A phenylalanine on a helix of the target, a DUF86 domain-containing protein from Nitrososphaerota, lay against CDR1, CDR2 and the framework of a nanobody binder. Around it stretched a hydrophobic surface bordered by aspartates and arginines.

Target sequence: MVNKDVDILFALYDIYDRNRDSILWFLEEFSANSYEEYKQKYHGVSKDRSHFIRVCGFFELSGTLIKRRLIHSDIYFDVFNPNPFWQKAKPIVDGMRHTRPYIYENFELLNEIKLKWSRKRTKNKK

Starting nanobody: QVQLVESGGGLVQPGGSLRLSCVASGFTFSSGWPIVMGWFRQAPGKEREGLSRIIVNGGGYTSYSDSVKGRFTISRDNAKNTVYLQMNSLKPEDTAVYYCARMSLGSLNAASADYWGQGTQVTVSS

A model of the two together, with the target as the first chain:
């Protein structure tokens, strides 16, 4: 139902906006290209690690909602774009998975769904 | 510096219509970041009441309070960095100062707004 999807979209915006500092940090300041570099640059319980966890957690939640069909992907991707975040997160997540093999699996799935969604829109414009 | 400037208020007869505008500066609706804008009003002796909200990026998804649903329509023009409130079937109880707001939270209440305009008076009377 469109009204329920829009209510969920506004709830996701609330979470997103609460984490605006983390999102800006992630896009503008985060500069690790591997899990080992991430551990060296960003100390254990630190503000910077909190930023990373909050951003990845937001998109993990988003991916769960789409996977469970609780929000239509068209409405979600009209507002949110996970691609630039996943591109930066992937090398770190790959390293994390040596000990936590399923960490952020729904964030990864969200990115895959977005790529398919984007290709469908390009194909339909022909 | 974020600024919101409302215009379009005035005196109108019951059953009439008005269109309010809110021009935003200090940020852009076209930034690619989710932004929620809202309209509120405050009648003399009453608390500020949320009327409607819009996610300005994507498809422009909207939500309305029960008090104005069906009579008021929120919209935006991202090229002009402007949000509108079309008010139809106006009643004397719609008399209030109307405020544009940028929302930090998705809930339609005054505590959810970061930035406010100065307001524009709407008076509905014979």
């Amino acid at each position: 139902m469109v009204n329920k999807d829009v209510d969920i979209l506004f709830a996701l915006y609330d979470i997103y906006d609460r984490n605006r500092d983390s999102i800006l940090w992630f896009l503008e300041e985060f500069s690790a290209n591997s899990y080992e570099e991430y551990k060296q640059k960003y100390h254990g319980v630190s503000k910077d690690r909190s930023h990373f966890i909050r951003v990845c957690g937001f998109f993990e939640l988003s991916g769960t909602l789409i996977k469970r069909r609780l929000i239509h992907s068209d409405i979600y991707f009209d507002v949110f774009n996970p691609n630039p975040f996943w591109q930066k997160a992937k090398p770190i997540v790959d390293g994390m998975r040596h000990t936590r093999p399923y960490i952020y699996e729904n964030f990864e799935l969200l990115n895959e769904i977005k790529l398919k969604w984007s290709r469908k829109r390009t194909k339909n414009k022909k | 510096q974020v600024q919101l400037v409302e215009s379009g208020g005035g005196l109108v007869q019951p059953g009439g219509s008005l269109r309010l505008s809110c021009v935003a500066s200090g940020f852009t609706f076209s930034s690619g970041w989710p932004i929620v804008m809202g309209w509120f009003r405050q009648a003399p002796g009453k608390e500020r009441e949320g009327l409607s909200r819009i996610i300005v990026n994507g498809g422009g998804y909207t939500s309305y309070s029960d008090s104005v649903k069906g009579r008021f329509t929120i919209s935006r023009d991202n090229a002009k960095n402007t949000v509108y409130l079309q008010m139809n079937s106006l009643k004397p109880e719609d008399t209030a100062v109307y405020y544009c707001a940028r929302m930090s939270l998705g809930s339609l209440n005054a505590a959810s707004a970061d930035y406010w305009g100065q307001g524009t008076q709407v008076t509905v009377s014979s």

All structures and outcomes here were computed, not measured, and real binding may differ. Every mutation was made in the binder, on the running best, which was initially the starting nanobody. Residues are numbered sequentially along each chain.

The first mutant carried Pro34→Leu in CDR1, where proline nestled among target residues Tyr13, Tyr16, Val79 and Phe80. One would have expected it to bind far more weakly than the running best. No reliable complex emerged, suggesting that the site needed proline's compact ring or its restraint on the loop.

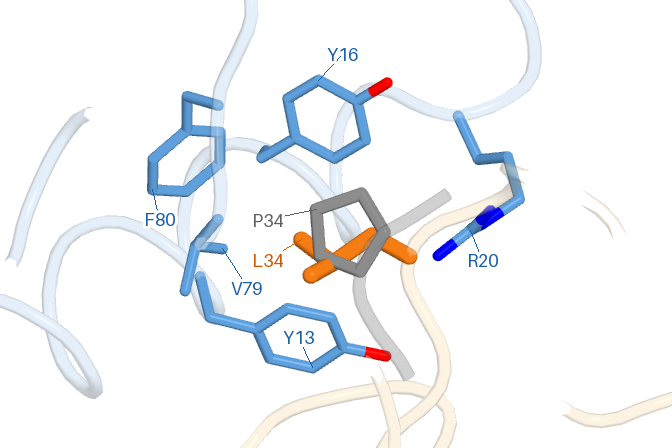
Pro34→Leu, with the old side chain gray, the new one orange, and target Tyr13, Tyr16, Val79 and Phe80 blue. Here and below, any dashes link polar atoms that lie close in one sampled model; the text follows the consensus of the predictions, so the two can differ.

Tyr61→Leu replaced a CDR2 ring that covered target Val6, Leu9, Ile75, Asp78 and Val79 and hydrogen-bonded to Asp78. Predicted recognition was poorer than in the running best. The mutant's placement was uncertain; leucine presumably lacked the necessary breadth or hydroxyl group.

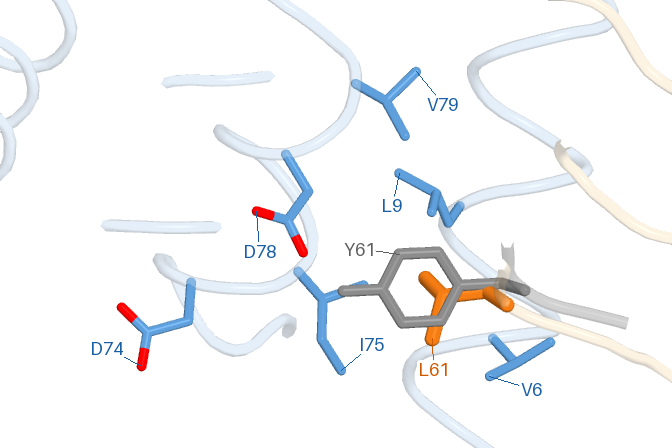
Tyr61→Leu beside target Val6, Leu9, Ile75, Asp78 and Val79.

Ser104→Arg altered a CDR3 residue that grazed target Tyr13, Asp14 and Asp17. The mutation favored modelled binding and was kept. Arginine only brushed Tyr13 and Asp17, so contacts did not explain the gain, although attraction to the nearby aspartates was plausible.

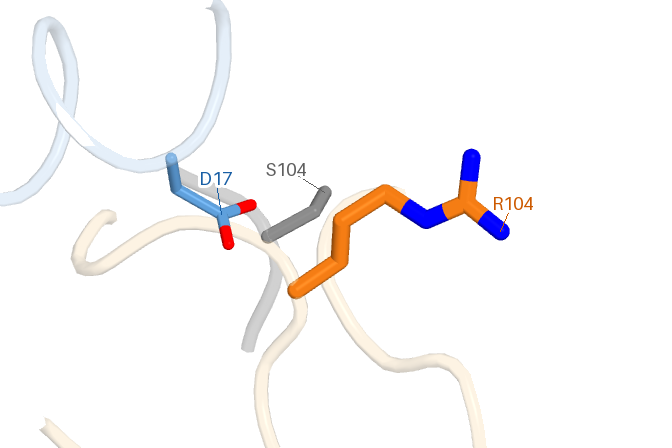
Ser104→Arg near target Asp17.

Ile55→Val shortened a CDR2 side chain resting on target Leu9, Phe10 and Val79. With it, the binder was expected to bind less tightly. Valine no longer reached Leu9, probably leaving a gap in the hydrophobic packing.

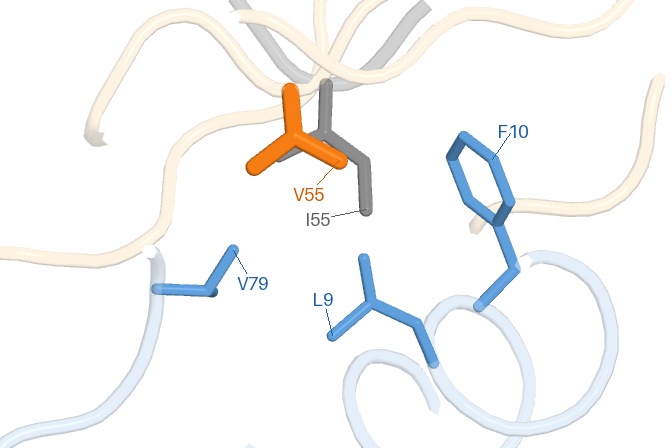
Ile55→Val beside target Leu9, Phe10 and Val79.

Asn57→Gln and Leu105→Arg came together. The asparagine skimmed target Asp78, while the leucine lay against target Asp17 and Arg18. Introduced into the running best, the pair produced a large predicted gain in binding, and both were retained. Gln57 settled against target Val79, whereas Arg105 made only glancing contact with target Tyr13 and Asp14. Added packing or charge attraction might have helped, but neither mutation was tested alone.

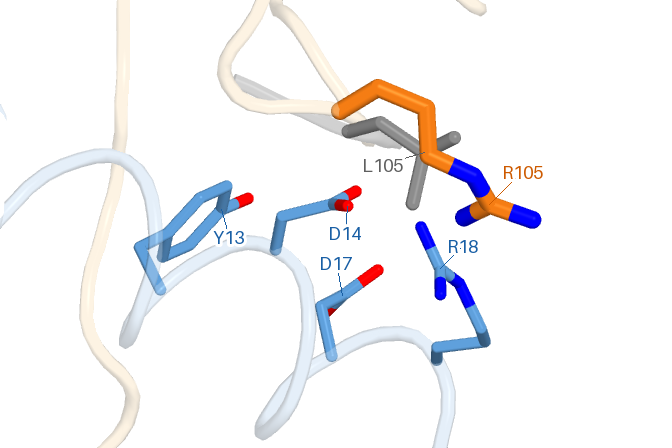
Leu105→Arg near target Tyr13, Asp14, Asp17 and Arg18.

Trp33→Ile removed a CDR1 indole that spanned target Tyr16, Arg20, Ile23 and Leu24 and hydrogen-bonded to Asp17. Against the running best, it was predicted to lose on binding. Isoleucine scarcely reached Tyr16 and Arg20, apparently too small to cover this patch.

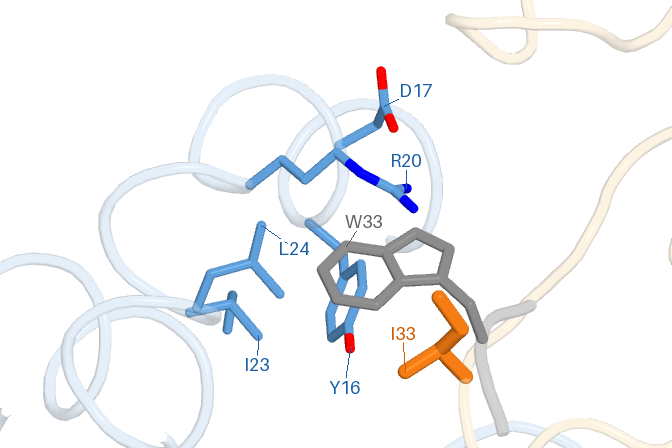
Trp33→Ile beside target Tyr16, Asp17, Arg20, Ile23 and Leu24.

Gly106→Tyr added a side chain where CDR3 had lightly touched target Phe10, Tyr13 and Asp14. The mutant was expected to bind more tightly and became the running best. Tyrosine lay against target Phe10, Ala11 and Asp14, with a backbone hydrogen bond to Asp14. The binder's Arg105 also gained a salt bridge to target Asp17 and contact with Arg18. The ring probably filled unused space and helped seat the loop.

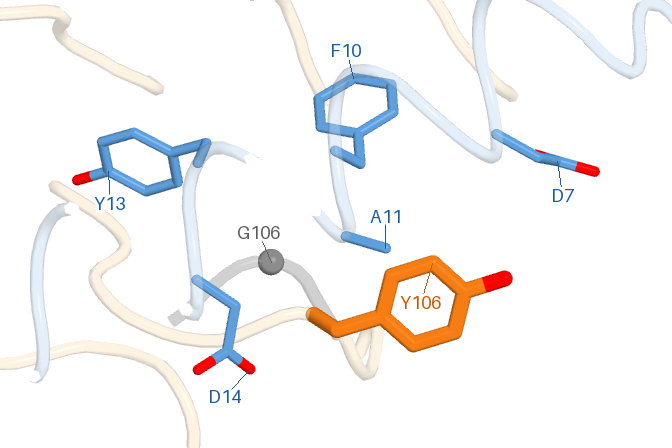
Gly106→Tyr beside target Phe10, Ala11, Tyr13 and Asp14.

Ile35→Trp was paired with Ile55→Tyr. Ile35 had grazed target Tyr13, and Ile55 had rested on target Leu9, Phe10 and Val79. Computed recognition was far poorer. Trp35 met target Arg20, while Tyr55 exchanged Leu9 and Phe10 for Tyr13. The binder's Gln57 lost Val79, and its Arg102 approached the like-charged Arg20. The added bulk may have displaced the binder, though neither mutation could be blamed individually.

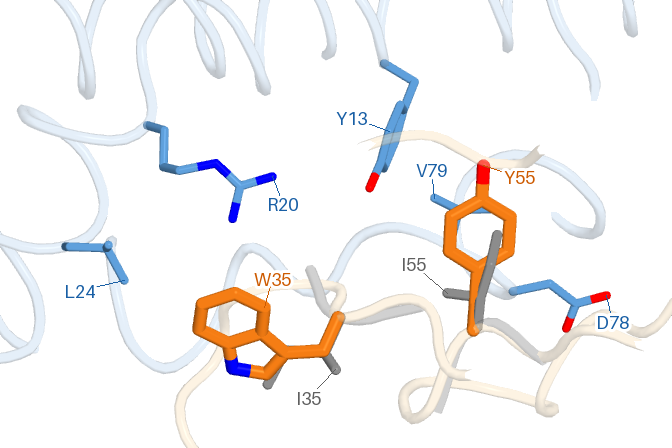
Ile35→Trp and Ile55→Tyr, with the old binder overlaid on the new pose, near target Tyr13, Arg20 and Val79.

Val36→Tyr enlarged a CDR1 residue tucked against target Phe10 and Tyr13. It strongly disfavored predicted binding. No dependable pose was found, perhaps because another ring could not fit beside those aromatics.

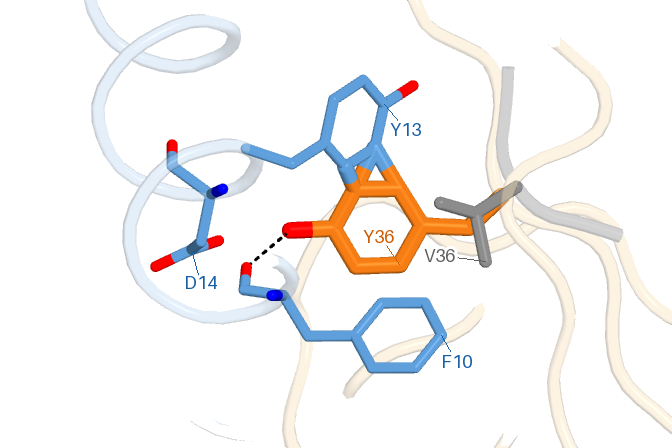
Val36→Tyr beside target Phe10, Tyr13 and Asp14.

Trp33→Lys and Gly58→Lys replaced a tryptophan lying on target Tyr16, Ile23 and Leu24 and a glycine skirting target Asp78. With both lysines, the binder was expected to bind much less tightly. It could not be placed with confidence. Losing the indole probably contributed, as with isoleucine earlier, but the share due to Lys58 was unknown.

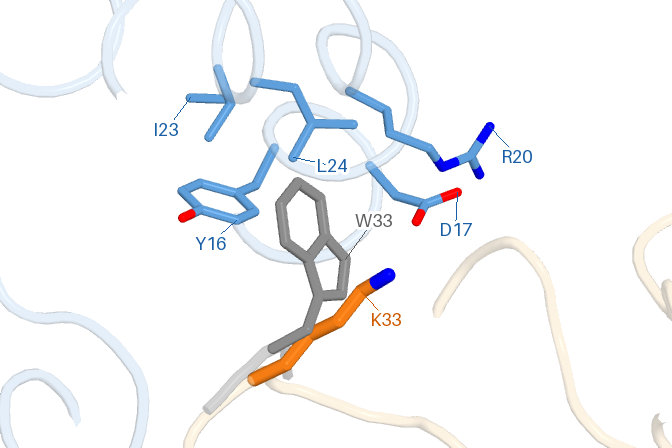
Trp33→Lys, overlaid on the earlier pose, near target Tyr16, Arg20, Ile23 and Leu24.

Arg104→Tyr removed an arginine that by now lay against target Asp17 in a salt bridge, despite the nearby target Arg20. Introduced into the running best, it produced a large computed loss in binding. Tyrosine merely brushed target Tyr13, Asp14 and Asp17, and the binder's Arg105 lost its own Asp17 bridge and Arg18 contact. Arg104 thus seemed to support its neighbor as well as supply charge.

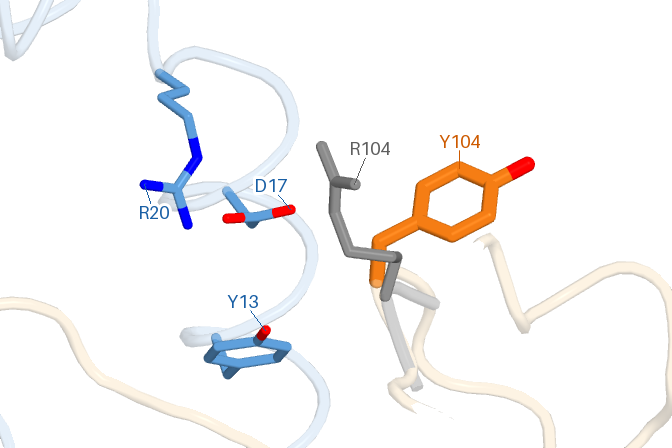
Arg104→Tyr near target Tyr13, Asp17 and Arg20.

Arg104→Lys and Tyr106→Phe changed the arginine paired with target Asp17 and the ring covering target Phe10, Ala11 and Asp14. This mutant was predicted to lose to the running best. Phenylalanine preserved tyrosine's contacts, including the backbone hydrogen bond, and the binder's Arg105 gained a salt bridge to Asp14, but Lys104 formed none with Asp17. Positive charge alone therefore appeared insufficient at 104, although the missing hydroxyl at 106 could also have mattered.

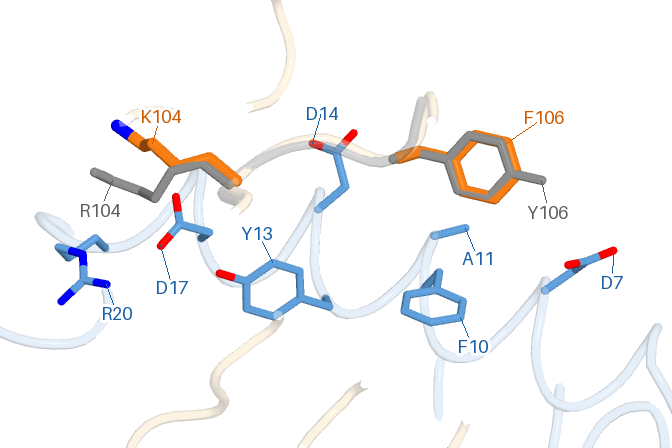
Arg104→Lys and Tyr106→Phe near target Phe10, Ala11, Asp14 and Asp17.

Arg53→Phe exchanged a CDR2 residue that leaned on target Phe10. One would have expected far weaker binding from this mutant. No trustworthy arrangement emerged to explain why; possibly a rigid ring could not follow the path of the flexible arginine.

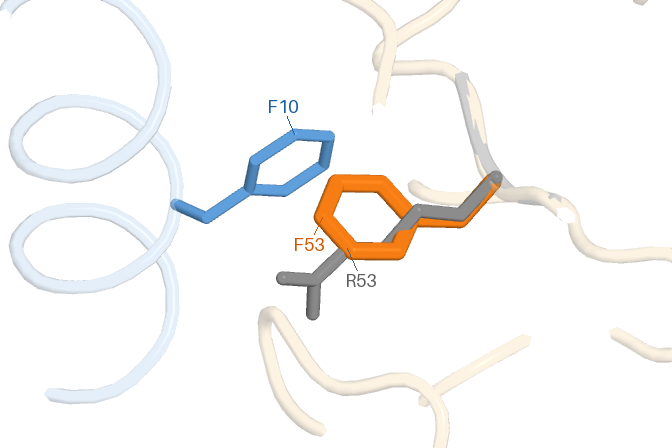
Arg53→Phe, overlaid on the earlier pose, beside target Phe10.

Trp33→Phe and Arg104→His altered the indole on target Tyr16, Ile23 and Leu24 and the arginine bridging to target Asp17. Modelled recognition was poorer than in the running best. Phenylalanine only skimmed its patch, and histidine touched Asp17 without a salt bridge. The smaller ring, the lost charge or both could have been responsible.

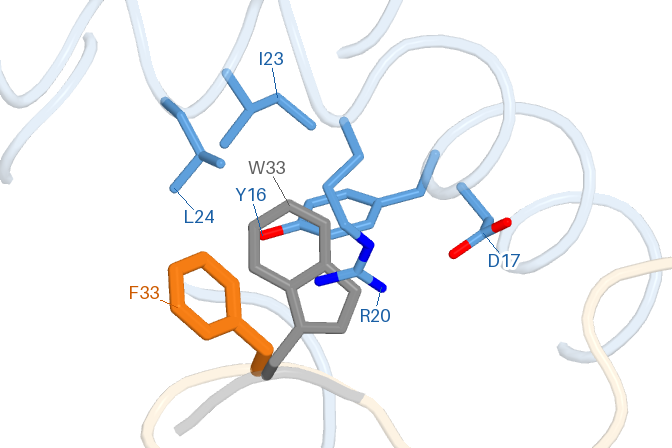
Trp33→Phe beside target Tyr16, Arg20, Ile23 and Leu24.

Pro34→Leu was combined with Tyr61→Arg. The proline had sat among target Tyr13, Tyr16, Val79 and Phe80, and the tyrosine across target Val6, Leu9, Ile75, Asp78 and Val79. Together the mutations strongly disfavored predicted binding, and no convincing complex resulted. Leu34 had been very costly alone, so the effect of Arg61 could not be judged.

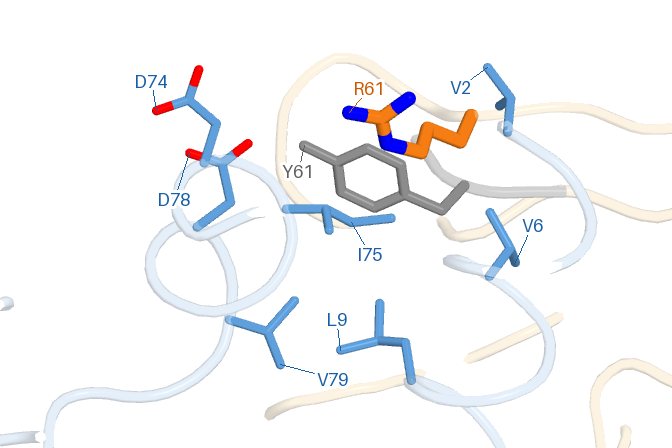
Tyr61→Arg beside target Val6, Leu9, Ile75, Asp78 and Val79.

The best design overall carried Asn57→Gln, Ser104→Arg, Leu105→Arg and Gly106→Tyr. It ranked far above the start, with a confidently predicted interface.

Final nanobody: QVQLVESGGGLVQPGGSLRLSCVASGFTFSSGWPIVMGWFRQAPGKEREGLSRIIVQGGGYTSYSDSVKGRFTISRDNAKNTVYLQMNSLKPEDTAVYYCARMRRYSLNAASADYWGQGTQVTVSS

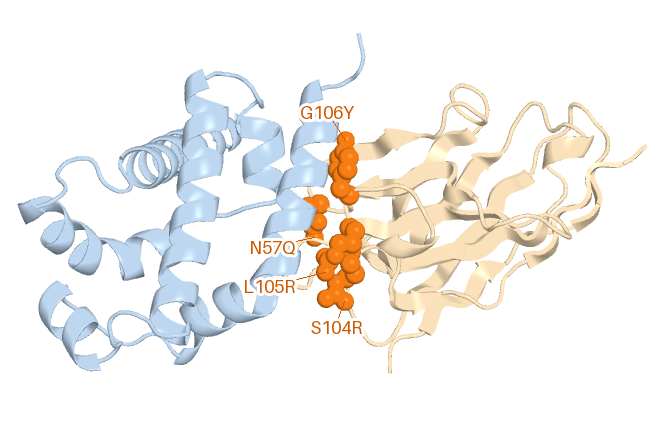
The final complex, with the target pale blue, the binder pale orange and side chains differing from the start as orange spheres.

Against this target, the predictions favored a closely fitted hydrophobic core with a positively charged edge. In the binder's core they preferred broad aromatics at 33 and 61, compact Pro34 and Val36, Ile55 long enough to reach target Leu9, and Arg53 against target Phe10. In CDR3 they favored arginine at 104, facing target Asp17, and a tyrosine ring at 106 over target Phe10, Ala11 and Asp14. Gln57 and Arg105 were supported only as a pair. The changes to avoid were smaller side chains at 33, 55 or 61, leucine at 34, aromatic rings at 36, 53 or 104, and enlarging 35 and 55 together.